A histidine on a loop stands out at this site on bacterial 2-amino-4-hydroxy-6-hydroxymethyldihydropteridine diphosphokinase, an enzyme of folate synthesis, because its ring offers both a packing surface and a hydrogen-bond partner. Every structure and every statement about binding here came from computation, not measurement.

The target sequence: MARALIGLGSNLGDGRQNLLAAWHQLGATPEINLDRLSQPYRSKPLGYDSPHWFTNAVGFVNTKLTPTTLLARLLAVEKALGRDRRIGLDRIIDLDLLDYDGRLVHEADLTLPHPGIPHRLFVLAPLARLAPDWRHPVYKESAAQLLARLHDPDQEATPLDWPAGEPRP

The starting 64-residue minibinder: MKLTNAEIIAIYDQVQRKELTRAEKLEKLRQVVESYEANGGEYRNRQVRKTAEQMVYEYRKMLQ

Structure prediction before any mutation:
Amino acid sequence: MARALIGLGSNLGDGRQNLLAAWHQLGATPEINLDRLSQPYRSKPLGYDSPHWFTNAVGFVNTKLTPTTLLARLLAVEKALGRDRRIGLDRIIDLDLLDYDGRLVHEADLTLPHPGIPHRLFVLAPLARLAPDWRHPVYKESAAQLLARLHDPDQEATPLDWPAGEPRP
Amino acid sequence: MKLTNAEIIAIYDQVQRKELTRAEKLEKLRQVVESYEANGGEYRNRQVRKTAEQMVYEYRKMLQ
């Protein structure tokens, strides 16, 4: 069993419901056991112009799947939930493999740890709250330490609550 | 003129660390833009593609 960190994002439709749908569909995979899901965060789009703000979360799963097979499963969940219905760069759902047991992976189709982790508020903010014991496998720092060094006035992320009536993940 | 995945990631990390002057940052981002355009925006590694897209956007925004 390996512990993998997943990034989730949505800026079309009902963001919180889209993230929960993706999370639960991922957990329906027999080789994937859901561990923990962060609070959702509302974040400003990064790297392009859009009037649609994101809902973001991070979560841990335990899995016997290899990093490459896990990535393929994430892409399959995206497709099943409507990635093909996107317009421009906006997404009903976006799933990222961020970390896999601290392994360093440099493949043609996969890089781990995800290069965005130390620089993205919408990753670091939820991660710092979710897993104070997590450490970046290269920087050897916690998410809170990385967050304290992040200085980017163009980024904004604020916590939300999951919808009323949903079980806490 | 095309950058490797590792070179794109190294540039991204340098740019995000804020250790570069404005001129140095623009030159690094220009190299990414040149590589991105030479590659037609196509990357097998979608993490690298999204990282490059973010840097292209930042470069163009800095020139405005």
């Amino acid at each position: 069993m390996a512990r993998a960190l997943i990034g989730l994002g949505s800026n079309l439709g009902d963001g919180r419901q889209n993230l929960l749908a993706a999370w639960h569909q991922l957990g329906a995979t027999p080789e994937i056991n859901l561990d923990r899901l962060s609070q959702p965060y509302r974040s400003k789009p990064l790297g392009y112009d859009s009037p649609h703000w994101f809902t973001n979360a991070v979560g841990f799963v335990n899995t016997k799947l290899t990093p490459t097979t896990l990535l393929a499963r994430l892409l399959a969940v995206e497709k099943a939930l409507g990635r093909d219905r996107r317009i421009g760069l906006d997404r009903i759902i976006d799933l990222d493999l961020l970390d896999y047991d601290g392994r360093l992976v440099h493949e043609a189709d996969l890089t781990l740890p995800h290069p965005g982790i130390p620089h993205r508020l919408f990753v670091l903010a939820p991660l710092a709250r979710l897993a104070p014991d997590w450490r970046h496998p290269v920087y050897k720092e916690s998410a809170a330490q990385l967050l304290a060094r992040l200085h980017d006035p163009d980024q904004e992320a604020t916590p939300l609550d999951w919808p009323a009536g949903e079980p806490r993940p | 003129m095309k950058l490797t995945n590792a070179e794109i990631i190294a540039i991204y990390d340098q740019v995000q660390r804020k250790e570069l002057t404005r001129a140095e940052k623009l030159e690094k981002l220009r190299q990414v833009v040149e590589s991105y355009e030479a590659n037609g925006g196509e990357y097998r590694n979608r993490q690298v593609r999204k990282t490059a897209e973010q840097m292209v956007y930042e470069y163009r925004k800095m020139l405005q």

That histidine, the target's His119, lay against the binder's helix 1. Helix 3 and the loop before it reached a neighboring surface, including the target's Asp94, Asp96 and Thr111. Each variant carried several binder swaps and was compared with the running best, initially the starting design.

The first variant combined p.Gln16Leu, p.Gln47Val and p.Tyr57Ser. Gln16 had rested on the target's His119, Gln47 had hydrogen-bonded to its Thr111 backbone, and Tyr57 had covered its Gly47 to Asp49, bonding to the aspartate. Together they were predicted to weaken binding greatly. Leu16 still met His119, but Val47 could only pack, and Ser57 offered just a bond to the target's Gly47 backbone. Losing a polar anchor and a broad ring probably both mattered.

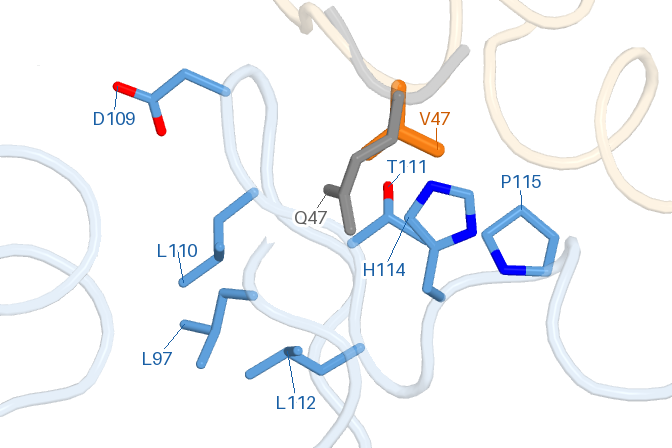
The p.Gln47Val swap near target Thr111, His114 and Pro115, with the old side chain gray, the new one orange and target residues blue. Here and below, any dashes link polar atoms that lie close in one sampled model; the text counts only contacts that most of the models share.

Next came p.Asn45Ser, p.Arg49Lys and p.Gln54Asn. Asn45 had hydrogen-bonded to the target's Thr111, Arg49 had sat near its like-charged Arg91, and Gln54 had leaned on its Leu46 and Gly47. Binding was predicted to weaken sharply, and no reliable complex emerged. Each replacement was smaller, so lost reach is plausible, though there were no contacts to inspect.

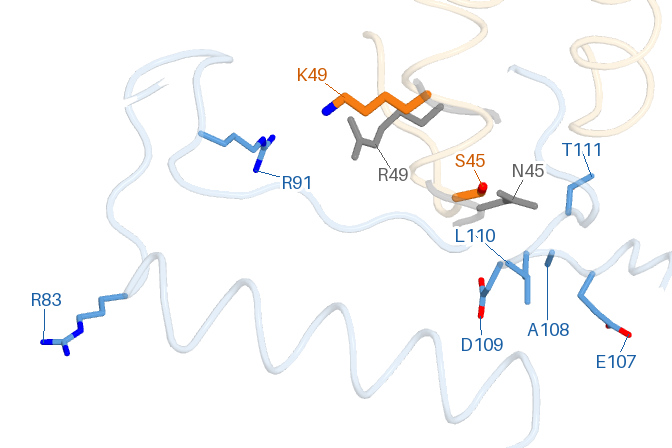
The p.Asn45Ser and p.Arg49Lys swaps with target Arg91, Asp109 and Thr111.

With p.Asp13Gln, p.Arg44Leu and p.Gln47Arg, the changes fell on hydrogen-bond partners of the target's His119 and Tyr139 (Asp13) and Thr111 backbone (Gln47), plus Arg44, which grazed its Ala108 and Asp109. The set was predicted to weaken binding severely. The binder could not be placed with confidence; perhaps arginine was too long for the glutamine's niche.

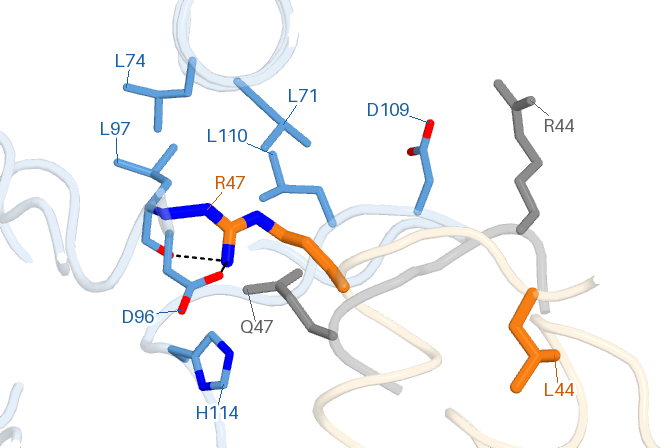
The p.Gln47Arg and p.Arg44Leu swaps with target Asp96, Asp109 and His114.

The swaps p.Tyr43Phe, p.Glu53Arg and p.Tyr59Arg involved two tyrosines without steady target contact and a helix 3 glutamate that brushed the target's Gly47. This variant was predicted to strengthen binding and became the running best. Arg53 lay on the target's Leu89, despite the positive Arg91 nearby, and binder Arg44 settled against target Ala108. Arginine's long hydrocarbon stem may have suited the leucine, although Phe43 and Arg59, still out of contact, could have helped indirectly.

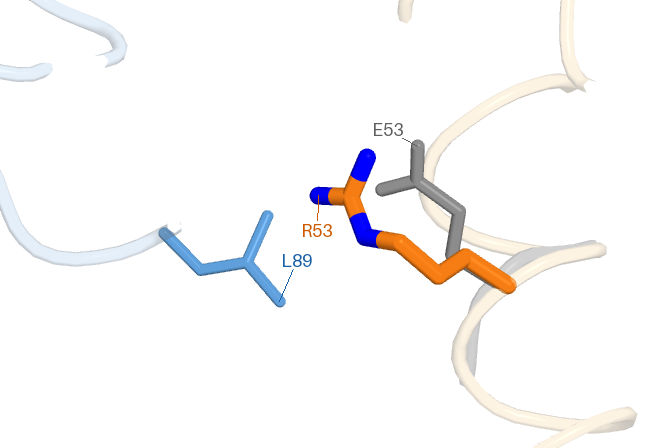
The p.Glu53Arg swap beside target Leu89.

Another variant carried p.Asp13His, p.Gln16Met and p.Gln54Glu. Asp13 and Gln16 had both engaged the target's His119, and Gln54 its Leu46 and Gly47. Predicted binding was essentially unchanged, so the running best stayed. His13 and Met16 maintained the histidine contacts, and Glu54 formed a salt bridge with the target's Arg120. Exposed ion pairs often gain little over interactions with water, which may apply here.

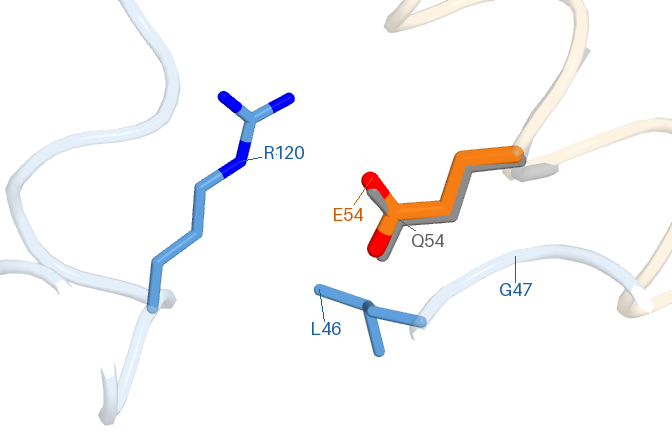
The p.Gln54Glu swap with target Leu46, Gly47 and Arg120.

Then p.Arg44Leu, p.Val48Gln and p.Arg53Glu replaced residues lying on the target's Ala108 and Asp109, just reaching its Thr111, and resting on its Leu89, respectively. They were predicted to weaken binding drastically, leaving no trustworthy pose. The starting design had docked with Glu53, so suspicion also falls on the other swaps, particularly Leu44, shared with an earlier variant that lost its pose.

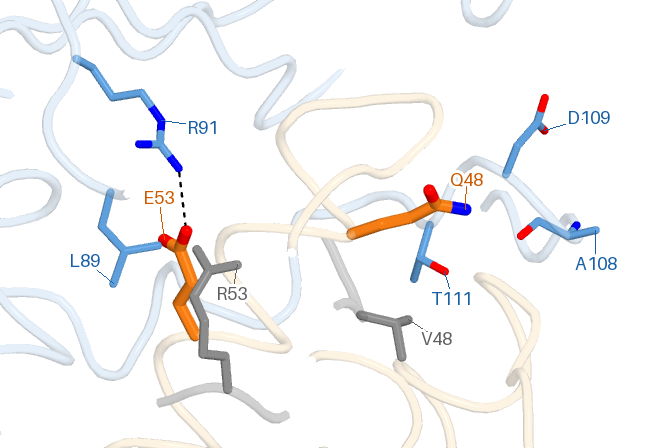
The p.Arg53Glu and p.Val48Gln swaps with target Leu89, Arg91 and Thr111.

In the variant with p.Gln16Met, p.Asn39Leu and p.Thr51Leu, polar residues gave way to nonpolar ones. Gln16 had lain on the target's His119, Asn39 in helix 2 had no steady partner, and Thr51 had skimmed the target's Pro115 and Arg120. The combination was predicted to strengthen binding, and all three swaps entered the running best. Met16 stayed on the histidine and Leu51 packed against Pro115, while binder Asn5 and Tyr12 gained contacts with target Ala108 and Gly116. Leucine covering the nonpolar proline ring is an attractive explanation, but no swap was isolated.

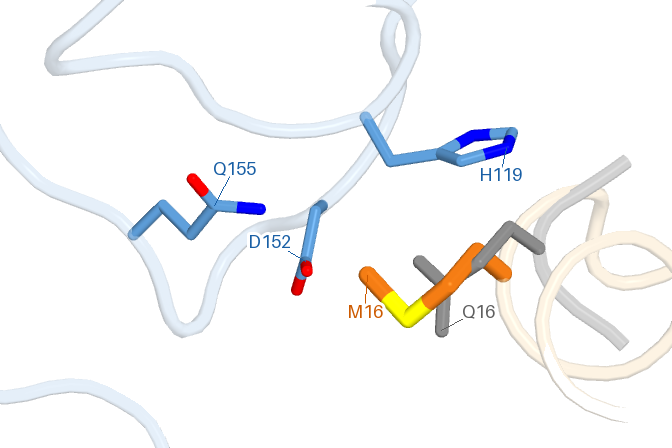
The p.Gln16Met swap with target His119, Asp152 and Gln155.

The next set was p.Arg17Asn, p.Ser35Thr and p.Gln54Glu. Arg17 had hydrogen-bonded to the target's Tyr139, Ser35 had no stable contact, and Gln54 had met the target's Leu46 and Gly47. Binding was predicted to stay about level, and nothing was kept. Asn17 gave up the tyrosine bond, while Glu54 again paired with the target's Arg120. Either these effects cancelled or neither counted for much.

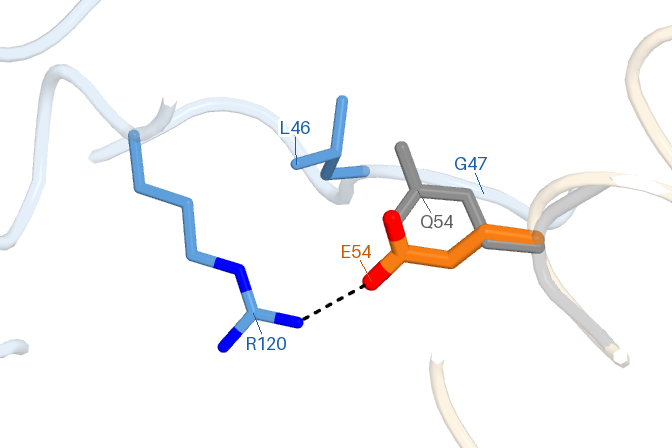
The p.Gln54Glu swap alongside target Leu46, Gly47 and Arg120.

The swaps p.Ile9Leu, p.Met16Tyr and p.Arg53Tyr altered residues packed on the target's Thr111 and Pro115, His119, and Leu89, respectively. These were predicted to weaken binding. All that packing survived, but binder Asn5 and Arg17 lost their hydrogen bonds, with Asp13 taking over target Tyr139. The new shapes may have shifted helix 1.

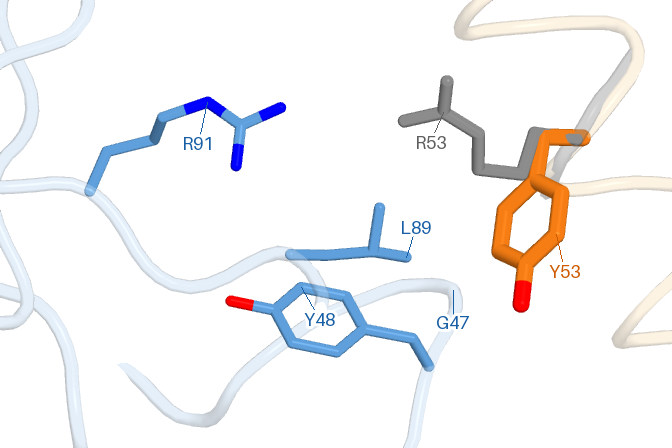
The p.Arg53Tyr swap with target Tyr48, Leu89 and Arg91.

Next were p.Tyr12Asn, p.Gln47Ile and p.Tyr57Gln. Tyr12 had covered the target's Gly116 and His119, Gln47 had bonded to its Thr111 backbone, and Tyr57 had spanned its Gly47 to Asp49. The variant was predicted to weaken binding. Asn12 and Gln57 hardly reached the target, and Ile47, like valine earlier, packed without a hydrogen bond. Small polar groups seemed poor substitutes for the rings.

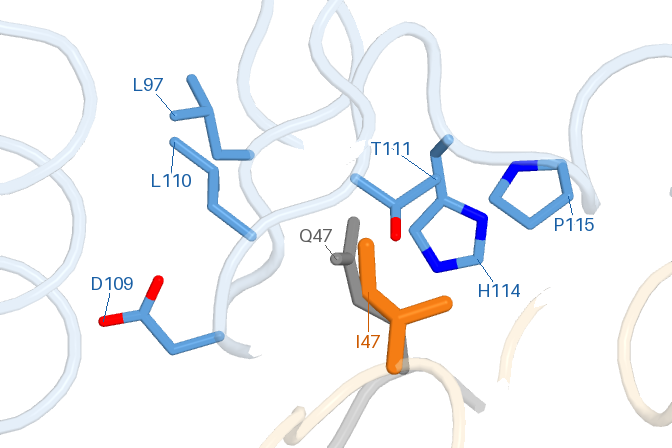
The p.Gln47Ile swap with target Thr111, His114 and Pro115.

A further variant combined p.Met16Glu, p.Arg46Leu and p.Leu51Gly. Met16 and Leu51 had rested on the target's His119 and Pro115. Arg46 had packed on its Leu75, bonded to its Leu95 backbone and formed salt bridges with its Glu78, Asp94 and Asp96. Binding was predicted to weaken steeply, with no dependable docking. Leucine cannot balance that acidic cluster, and glycine probably both removed packing and loosened helix 3.

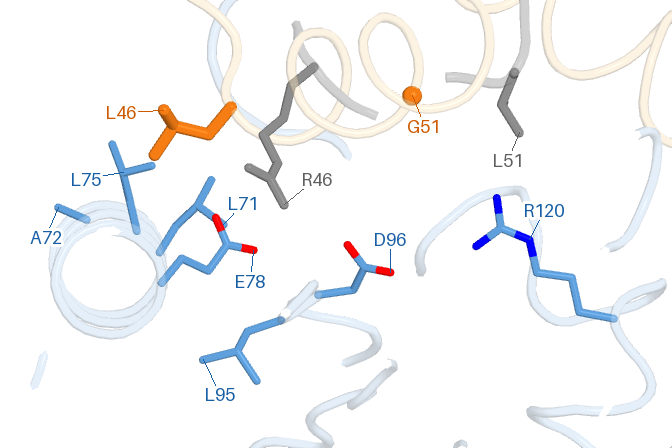
The p.Arg46Leu and p.Leu51Gly swaps with target Leu75, Glu78, Asp96 and Arg120.

With p.Lys18Phe, p.Asn45His and p.Leu51Phe, rings replaced a lysine at the fringe of the target's His151 and Asp152, the asparagine bonded to its Thr111, and the leucine on its Pro115. This was predicted to weaken binding heavily. No credible pose was found, so crowding at binder position 45 or 51 remains a guess.

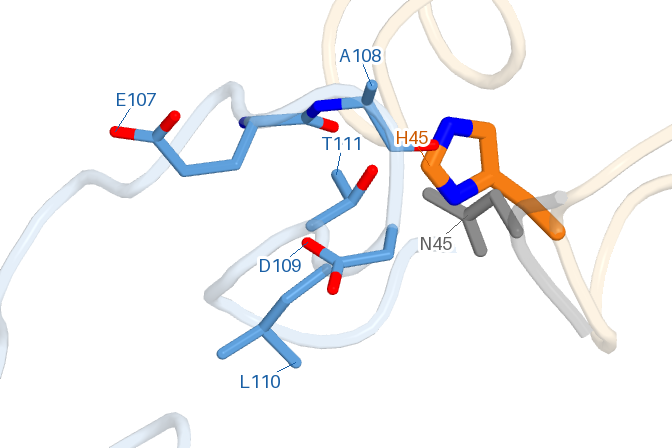
The p.Asn45His swap, laid onto the earlier design's pose, with target Ala108, Asp109 and Thr111.

Then came p.Asn5Gln, p.Ile9Met and p.Arg46Tyr. Asn5 had bonded to the target's Ala108 backbone, Ile9 had packed on its Thr111 and Pro115, and Arg46 had engaged its acidic cluster. The swaps were predicted to weaken binding by a wide margin. Met9 preserved the packing, but Gln5 lost its bond and Tyr46 retained only target Leu75. The missing positive charge was the likeliest cause.

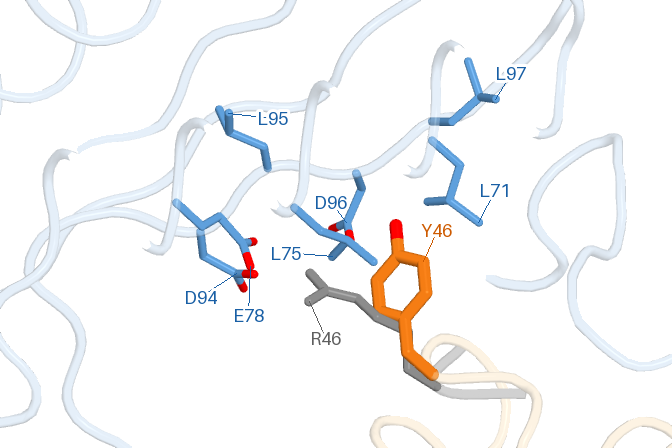
The p.Arg46Tyr swap with target Leu75, Glu78, Asp94 and Asp96.

The swaps p.Arg17Glu, p.Arg53His and p.Tyr57Gln changed the partners of the target's Tyr139, Leu89, and Gly47 to Asp49, respectively. Binding was predicted to weaken. Glu17 lay on the target's His119 and His53 kept Leu89, while Gln57 met its Tyr48 and Leu89 but made no bond to Asp49. Thinner coverage of that loop may have outweighed new polar contacts elsewhere.

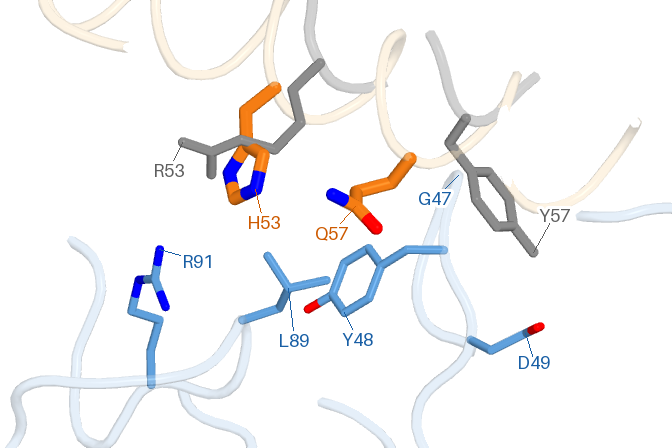
The p.Tyr57Gln and p.Arg53His swaps with target Tyr48, Asp49 and Leu89.

Another variant restored starting residues through p.Met16Gln, p.Leu51Thr and p.Arg59Tyr. Met16 had touched the target's His119 and Leu51 its Pro115, while Arg59 had no lasting contact. The reversions were predicted to weaken binding. Gln16 still met the histidine, but Thr51 only skimmed the proline, and binder Tyr12 left target Gly116. This supported a role for Leu51 without singling it out.

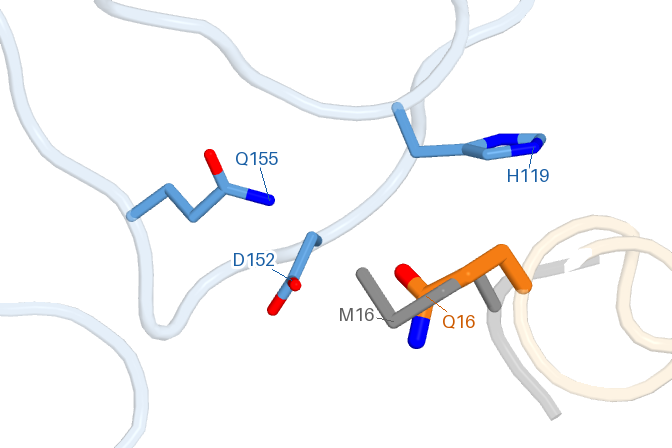
The p.Met16Gln swap with target His119, Asp152 and Gln155.

The set p.Arg46Tyr, p.Leu51Gln and p.Lys61Arg replaced the arginine in the target's acidic cluster, the leucine on its Pro115 and a lysine paired with its Asp154. It was predicted to weaken binding profoundly, and the placement became uncertain. Tyr46 had docked before, so polar Gln51 may have compounded the loss of charge.

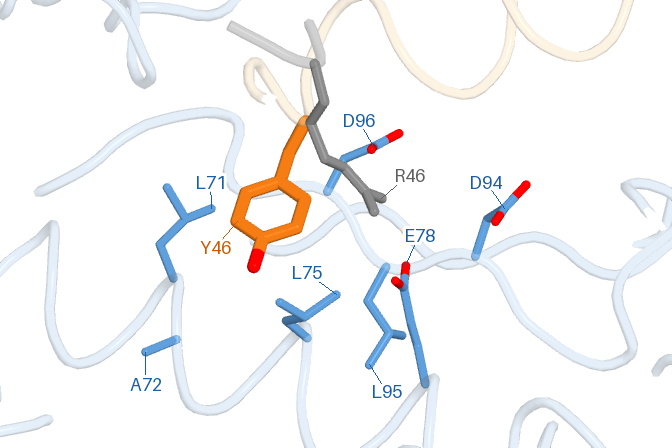
The p.Arg46Tyr swap amid target Leu75, Glu78, Asp94 and Asp96.

Next came p.Lys18Arg, p.Arg44Trp and p.Arg46Met. Lys18 had grazed the target's His151 and Asp152, Arg44 had lain on its Ala108 and Asp109, and Arg46 had bridged its Glu78, Asp94 and Asp96. Together they were predicted to weaken binding greatly. Arg18 gained a bond to the His151 backbone and a salt bridge with Asp152, but neither Trp44 nor Met46 held on to the target. Gains at the rim apparently could not replace the arginines' contacts.

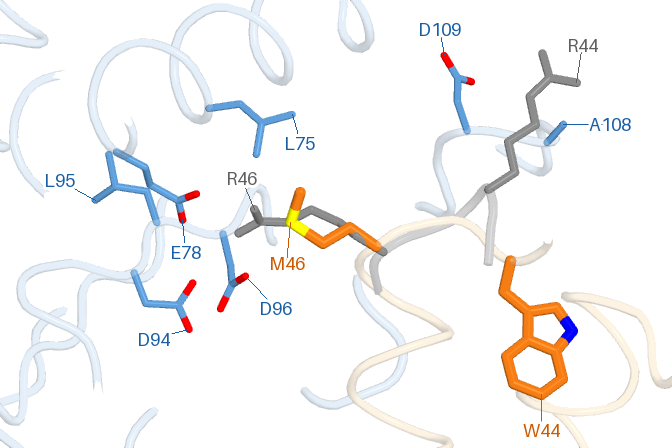
The p.Arg46Met and p.Arg44Trp swaps with target Glu78, Asp94, Asp96 and Asp109.

The swaps p.Ile9Leu, p.Tyr12Trp and p.Arg17Gln all fell in helix 1, on residues touching the target's Thr111 and Pro115, Gly116 and His119, and Tyr139, respectively. They were predicted to weaken binding. Leu9 packed as before and Trp12 bonded to the target's Pro115 backbone, but Gln17 lost contact. Binder Asp13 and Asn45 also lost their bonds to target His119 and Thr111, suggesting that the bulkier ring shifted the fit.

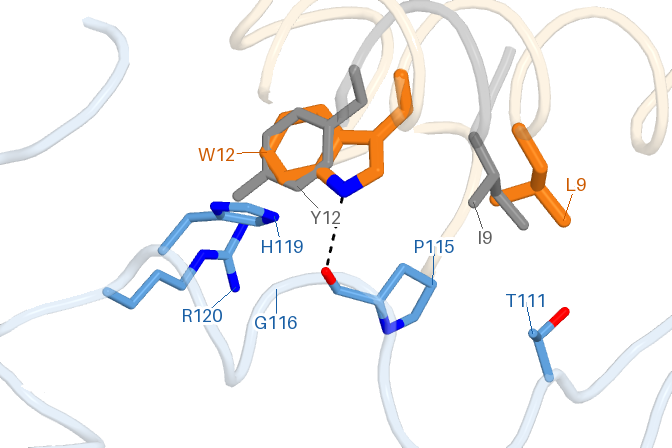
The p.Tyr12Trp and p.Ile9Leu swaps with target Thr111, Pro115 and His119.

The overall best therefore carried p.Gln16Met, p.Asn39Leu, p.Tyr43Phe, p.Thr51Leu, p.Glu53Arg and p.Tyr59Arg. It had a confidently modelled interface and was predicted to bind far more strongly than the starting design.

Its sequence: MKLTNAEIIAIYDQVMRKELTRAEKLEKLRQVVESYEALGGEFRNRQVRKLARQMVYERRKMLQ

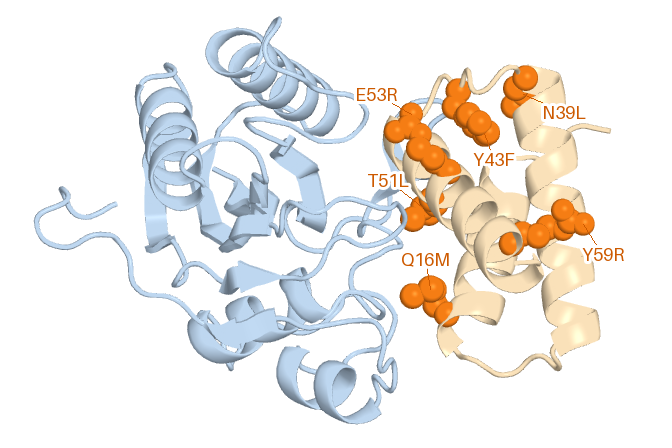
The whole final complex, with the target pale blue, the binder pale orange and side chains that differ from the start as orange spheres.

Because swaps always came in groups, preferences at single positions remain inferences. Above all, the predictions favored arginine at binder position 46, facing the target's Glu78, Asp94 and Asp96 with Lys50 alongside; every variant with an uncharged replacement was predicted to bind far more weakly. They also favored the amides Asn45 and Gln47 for hydrogen bonding to the target's Thr111, with Arg44 beside its Asp109.

Around the target's Pro115 and His119, they favored moderately sized nonpolar side chains, binder Ile9, Met16 and Leu51, together with the ring of Tyr12. Farther along helix 3, they favored Arg53 on the target's Leu89 and Tyr57 across its Gly47 to Asp49. Binder positions 13, 17 and 54 appeared more tolerant. What the predictions argued against was uncovering the acidic cluster, trading the anchoring amides for hydrocarbon, shrinking the contacting tyrosines, or relying on peripheral salt bridges to make up the difference.